Nanobody recognition of a DnaB-like helicase N-terminal domain

The target was a DnaB-like helicase N-terminal domain-containing protein from Gammaproteobacteria: MSASPLESMPNSLSAEQAVLGGLMLDNCRWDEVADRIVADDFYTSAHREIFSEMERLLSHGKPIDLITLAEALEQNGKLERAGGFAYLAEMSKNTPSAANICAYADIVRERAVVREMISVANEIAEAGYAQDGRGSNELLDMAC

The starting binder was a nanobody: EVQLVESGGGLVQAGGSLRLSCVASGITIRNDLMAWYRQPPGNERDWVATIILSITSYADSVKGRFTVSRDNAKNTLYLQMNSLEPEDTATYYCWDGDNDIWGQGTLVTVSS

This is the structural model for those sequences.
């Protein structure tokens, strides 16, 4: 059973919060962040929902802050799935600066890549364990 | 065999209290967005309470009466419901927002 590796998949929730809070603090950093990560790189579904809504608003030239982001999420029926207003407020309050936002985005991306690598490694291990008669070259091709 | 199993529902007199439990198996809920919803008879499912990390939030109709909490050692989400009213009668559902998994629900009936 593979429950143990799935329980501890790599992530950095603090880096994710710093990216999202930083974008609320400084909307002008959107293009730099969007060049580095996508919504699916976030570990929690709440952060994916928040980033997706930021993407929709900012890519259409609509500035965001805590209030407008919360209202937009509410209009889409997504506010609760994004953690609720209290969570958004806490995230905004706990983000002191957007100065390092790109470094945090790189951390978010790196953790997502490592999660994908773990997923692929598990597939390779399952294929090798389950296969008989298959050559090692076929298994190595999966690794590449 | 990933699942959420709610328990602790039942019949209670108005003004009473109940504590609901939601035990997770096959996943760890430590860092997940978790929520309670309820569906009154013949009505749509309504949001009740949410917990993510250390932050909780509540629907206005339950503020001050209900408390959501999480015990990571037991991989369990709780809803403490105090000062229950007949309007709280519903099937209560646990939701893991990170994995998008719902429990099957536990019925709470509050008699006047």
């Amino acid at each position: 059973m593979s429950a143990s590796p799935l329980e501890s998949m790599p992530n950095s929730l603090s880096a994710e919060q710093a990216v999202l809070g930083g974008l609320m603090l400084d909307n002008c950093r959107w293009d730099e962040v969007a060049d580095r990560i996508v919504a699916d790189d976030f570990y929690t579904s709440a952060h994916r929902e928040i980033f997706s809504e930021m993407e929709r608003l900012l890519s259409h030239g609509k500035p965001i802050d805590l209030i407008t982001l919360a209202e937009a999420l509410e209009q889409n029926g997504k506010l609760e799935r994004a953690g609720g207003f209290a969570y958004l407020a806490e995230m905004s309050k706990n983000t002191p600066s957007a100065a390092n936002i790109c470094a945090y985005a790189d951390i978010v991306r790196e953790r997502a890549v490592v999660r994908e690598m773990i997923s692929v490694a598990n597939e390779i291990a399952e294929a090798g364990y389950a296969q008989d008669g298959r050559g090692s070259n076929e298994l190595l091709d999966m690794a590449c | 065999e990933v699942q959420l199993v709610e328990s602790g529902g039942g019949l209670v007199q108005a003004g009473g209290s109940l504590r609901l439990s939601c035990v997770a198996s096959g996943i760890t809920i430590r860092n997940d967005l978790m929520a309670w919803y309820r569906q009154p008879p013949g009505n749509e499912r309504d949001w009740v309470a949410t917990i993510i990390l250390s932050i909780t939030s509540y629907a206005d109709s339950v503020k001050g009466r209900f408390t959501v909490s999480r015990d990571n050692a037991k991989n369990t989400l709780y809803l403490q419901m105090n000062s229950l009213e007949p309007e709280d009668t519903a099937t209560y559902y646990c939701w893991d927002g990170d994995n998008d998994i719902w429990g099957q629900g536990t019925l709470v009936t509050v008699s006047s």

The target site comprised P5 to S8, N11 and L13 near the N-terminus, the loop residues Y43 and T44 with helical S45, A46 and R48, and a helix-loop-helix stretch from E80 to E90. Both chains are numbered sequentially, without an antibody numbering scheme. All structures and binding outcomes here were predicted computationally, not measured.

1. The first variant changed the starting nanobody from L to F at position 33, T to N at 56, G to H at 97 and D to G at 100. Predicted binding was weaker. Neither it nor the starting design had a reliable placement on the target, so contacts offered no explanation.

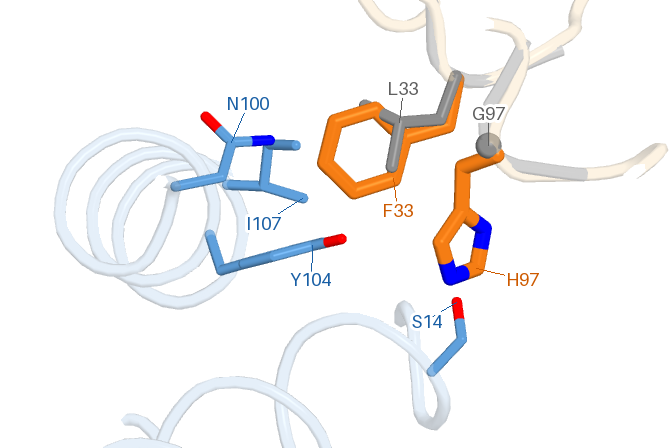
L to F at 33 and G to H at 97 near target S14, N100, Y104 and I107, with the old binder laid onto the new pose (old side chains gray, new orange, target blue). Here and below, any dashes link polar atoms that lie close in one sampled model; the text goes by what most predictions agree on, which may be fewer bonds.

2. The replacements I to W at position 52 and D to Q at 98 were disfavored by the calculation. They added bulk to CDR2 and removed a charge from CDR3, but the binding mode remained uncertain.

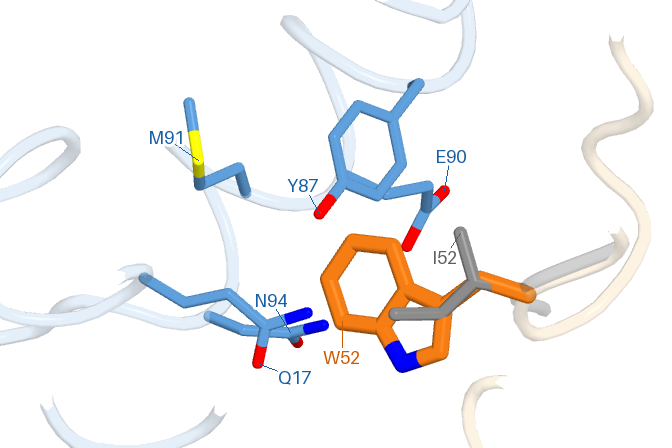
I to W at 52 near target Q17, Y87 and E90, with the old binder laid onto the new pose.

3. T to S at position 28, paired with I to P at 52, gave a predicted loss. Proline restricts the backbone and might have strained CDR2, though no dependable pose supported that inference.

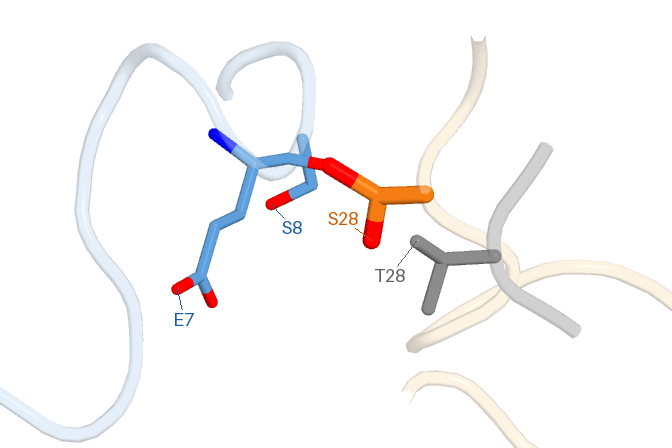
T to S at 28 beside target E7 and S8.

4. This variant combined N to K at position 31, L to F at 33, I to V at 52 and D to G at 98. It was predicted to bind worse. These changes spanned all three CDRs and left the interface unresolved.

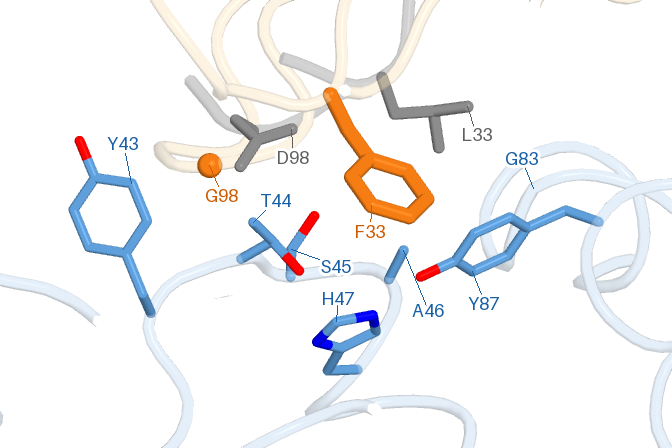
L to F at 33 and D to G at 98 near target Y43 to H47, G83 and Y87.

5. With G to L at position 97 alone, the modelled interaction got weaker. A hydrophobic side chain in place of this flexible CDR3 residue brought no settled pose, and the starting design remained the running best.

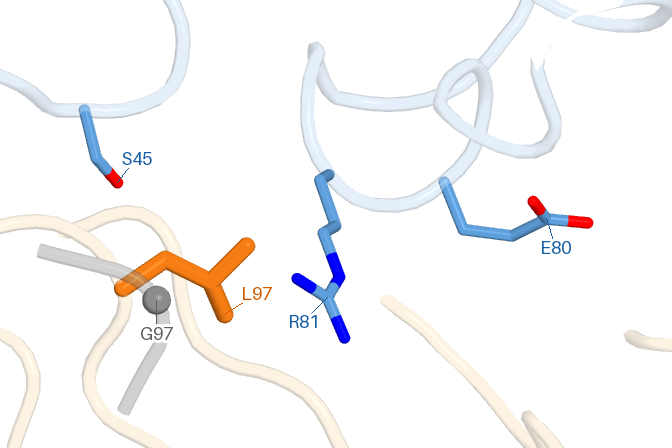
G to L at 97 near target S45, E80 and R81.

6. The single replacement I to V at position 55 gave a predicted gain and became the running best. A credible pose emerged, with this CDR2 valine resting against target A86, Y87 and E90. Valine is one carbon smaller than isoleucine, which suggested limited room against that helix.

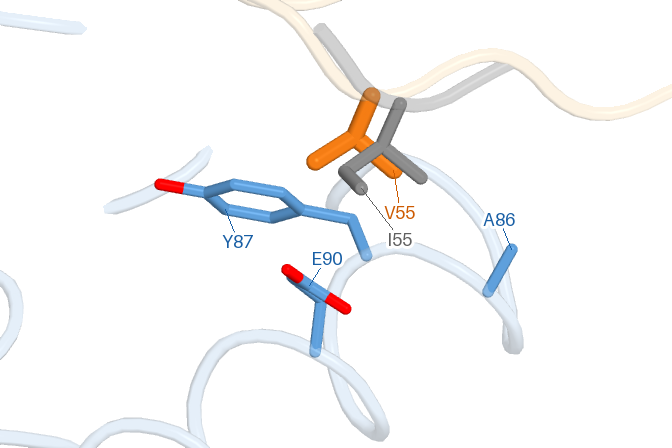
I to V at 55 beside target A86, Y87 and E90.

7. D to H at position 32 and S to N at 57 weakened predicted binding. Binder D32 had made no consistent contact, and S57 had only grazed target G83 and A86. The variant's placement became uncertain, which these sparse contacts did not explain.

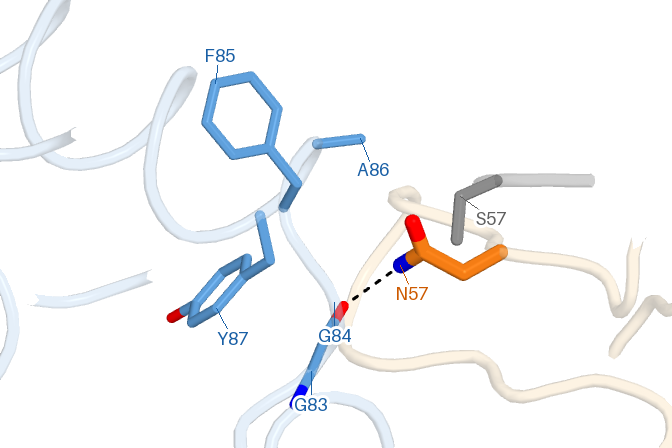
S to N at 57 near target G83 to Y87.

8. T to R at position 28 and V to R at 55 produced a large predicted loss. Binder T28 had lain against target L6, and V55 against A86, Y87 and E90. No reliable pose survived, perhaps because long, charged arginine suited one or both packing sites poorly.

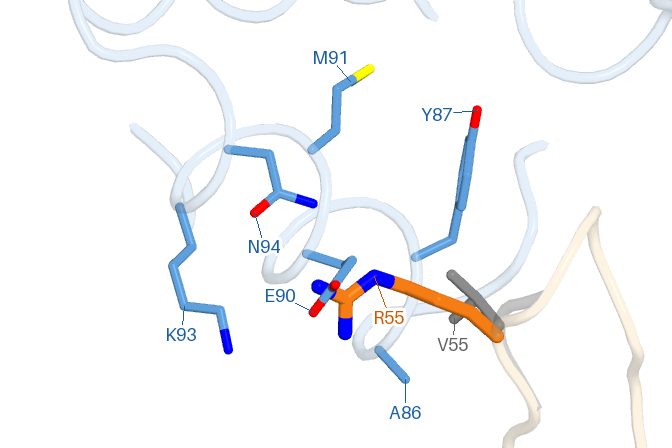
V to R at 55 near target A86, Y87 and E90, with the variant laid onto the earlier design's pose.

9. With T to S at position 28 and D to N at 98, the modelled interaction got stronger, and both were carried forward. Binder S28 still met target L6. In CDR3, N98 preserved the contact with target T44 and the hydrogen bond to the S45 backbone, added one to the Y43 backbone, and bonded to R48 through its own backbone. An amide can donate hydrogen bonds where a carboxylate cannot, a plausible but not isolated cause. Binder L33 shifted from target R81 to A46, and binder D100 lost its salt bridge with R81.

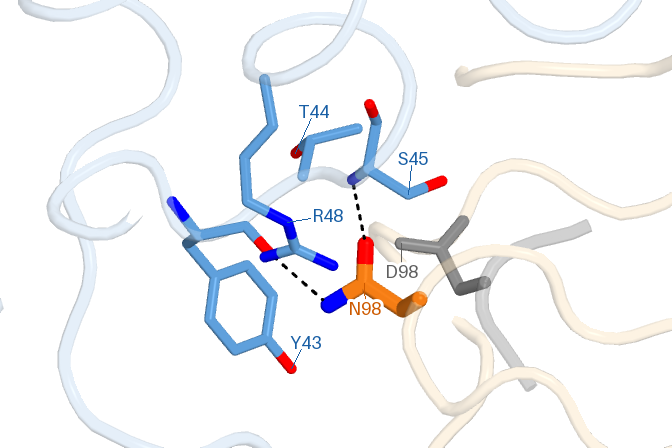
D to N at 98 beside target Y43, T44, S45 and R48.

10. V to W at position 55, made alone, was predicted to bind far worse. Valine's packing against target A86, Y87 and E90 gave way to an undefined binding mode. The indole was probably too large for this spot.

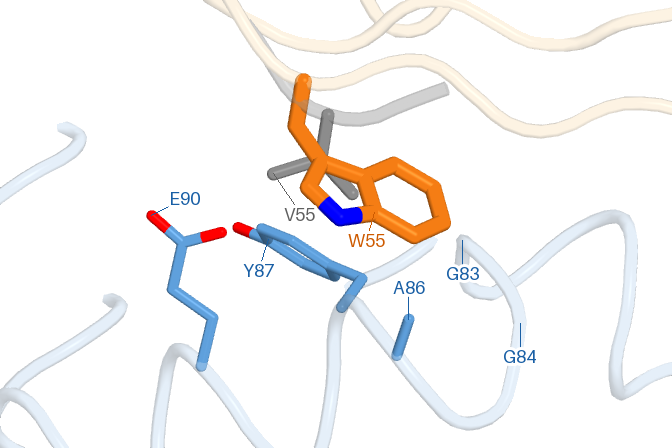
V to W at 55 near target G83, G84, A86, Y87 and E90.

11. The replacements R to S at position 30, D to H at 32, S to N at 57 and G to S at 97 were favored by the calculation and entered the running best. Position 30 made no lasting contact before or after. Binder H32 packed against and hydrogen-bonded to target Y43, which aspartate had only brushed. Binder N57 turned glancing contacts into a hydrogen bond to the target G83 backbone, and S97 bonded to target S45 through its hydroxyl, where glycine had used its backbone. Binder N31 also gained contacts with target Y43 and T44. Since H32 and N57 had been disfavored together in variant 7, their effect apparently depended on the surrounding sequence.

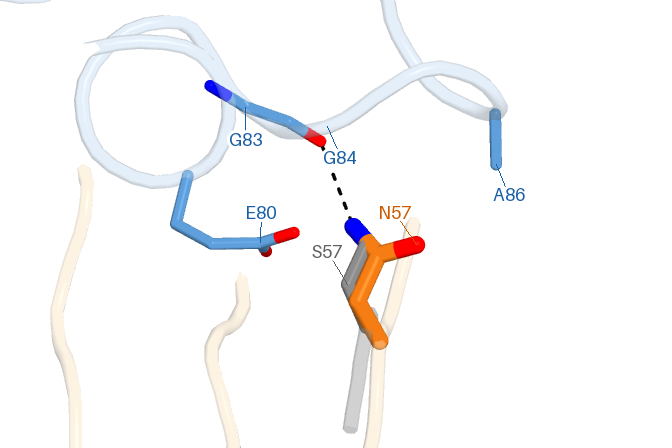
S to N at 57 near target E80, G83, G84 and A86.

12. For S to A at position 28 with N to S at 98, predicted binding was much weaker. Binder S28 had come to rest on target S8, while N98 had bonded to Y43 and S45 and packed against T44. The pose became unreliable, possibly because serine could not match the amide's reach, although the lost hydroxyl at 28 may also have mattered.

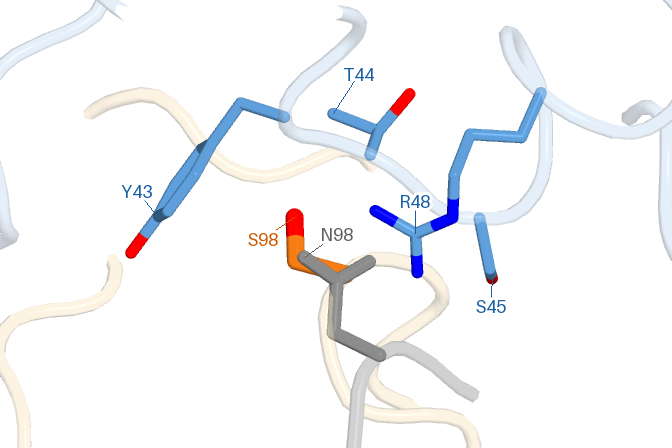
N to S at 98 near target Y43, T44, S45 and R48.

13. I to F at position 27 and V to L at 55 were strongly disfavored by the calculation. Binder F27 traded a slight contact with target L6 for a backbone-to-backbone hydrogen bond with P5. L55, however, kept only target Y87 of valine's partners, and binder N31 lost its hold on target L13 and T44. The larger side chains may have shifted the nanobody.

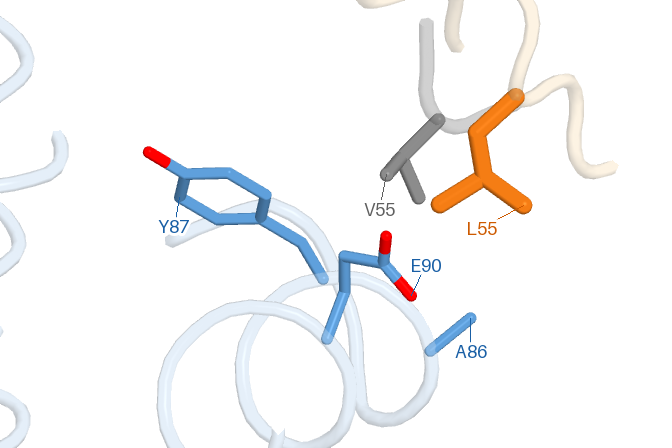
V to L at 55 beside target A86, Y87 and E90.

14. I to S at position 27 and L to A at 53 strengthened predicted binding, and both were kept. Binder S27 skimmed target L6 as isoleucine had, A53 made less contact with target L13 than leucine, and binder N31 stopped packing against target Y43. The contacts did not explain the gain.

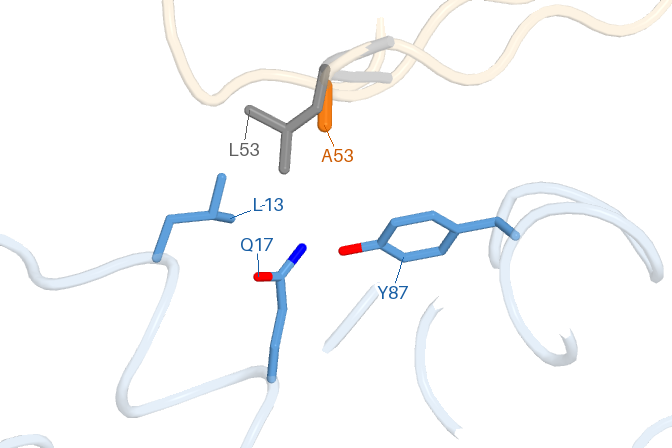
L to A at 53 near target L13, Q17 and Y87.

15. H to L at position 32 and V to Y at 55 brought a large predicted loss. No trustworthy pose remained. Leucine could not supply histidine's hydrogen bond to target Y43, and tyrosine put another large ring at valine's packing site, so either could have been responsible.

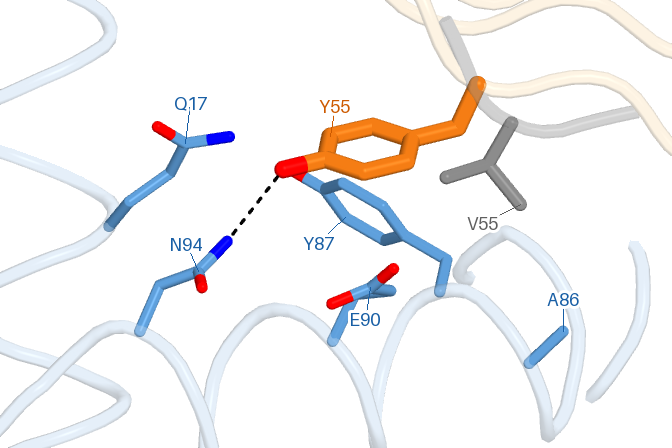
V to Y at 55 near target Q17, A86, Y87, E90 and N94.

16. With G to L at position 26, S to G at 27, S to R at 28 and N to Q at 98, the modelled interaction got much weaker. Binder L26 grazed target P5 as well as L6, and G27 formed a backbone hydrogen bond with P5. R28 spread over target L6 to S8 and bonded to the L6 backbone, but lacked serine's hydrogen bond to S8. Q98 still bonded to the target Y43 and S45 backbones but no longer to the S45 side chain. The broader contact may not have made up for the lost hydrogen bonds.

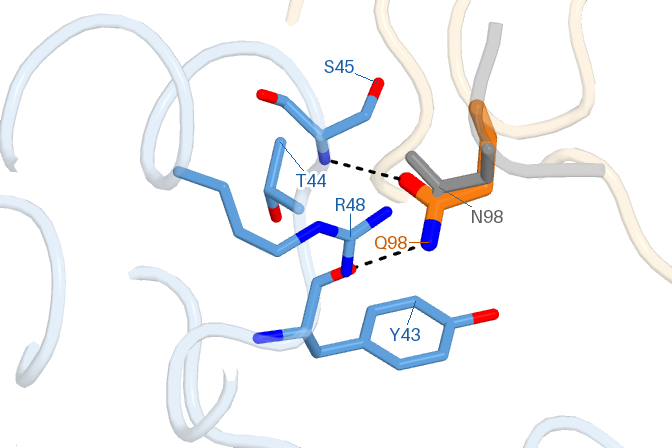
N to Q at 98 beside target Y43, T44, S45 and R48.

The overall best was variant 14, which had a confidently modelled interface and was predicted to bind far better than the starting nanobody: EVQLVESGGGLVQAGGSLRLSCVASGSSISNHLMAWYRQPPGNERDWVATIIASVTNYADSVKGRFTVSRDNAKNTLYLQMNSLEPEDTATYYCWDSNNDIWGQGTLVTVSS

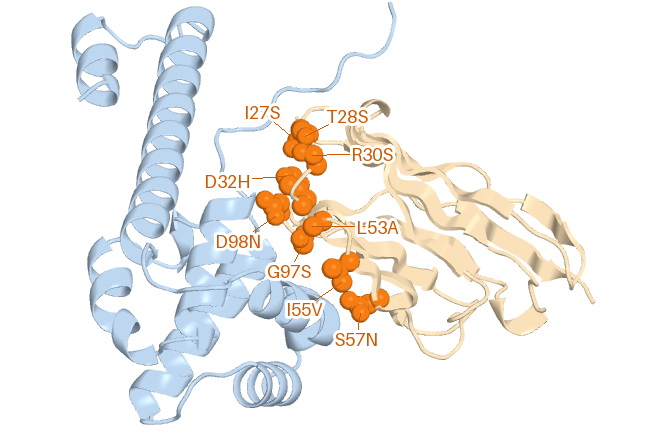
The final complex, with the target pale blue, the binder pale orange and side chains differing from the start as orange spheres.

The predictions favored a small, branched hydrophobic residue at binder position 55 against target A86, Y87 and E90. Valine had the clearest support, and every larger residue tried there belonged to a design predicted to bind worse. Around target Y43 to S45, they favored compact hydrogen-bonding side chains: histidine at 32, serine at 97 and asparagine at 98, with a backbone bond from binder N31 to target T44. Binder S28, N31 and N57 supplied hydrogen bonds to target S8, N11 and the G83 backbone, respectively. Further packing came from binder I52 on target Y87, L33 and W95 on R81, and framework W47 on E80. The polar choices were all retained or introduced in groups, so their individual value remained uncertain. On this evidence, the main thing to avoid was bulk at 55, followed more tentatively by arginine at 28 and a shorter or longer substitute for asparagine at 98.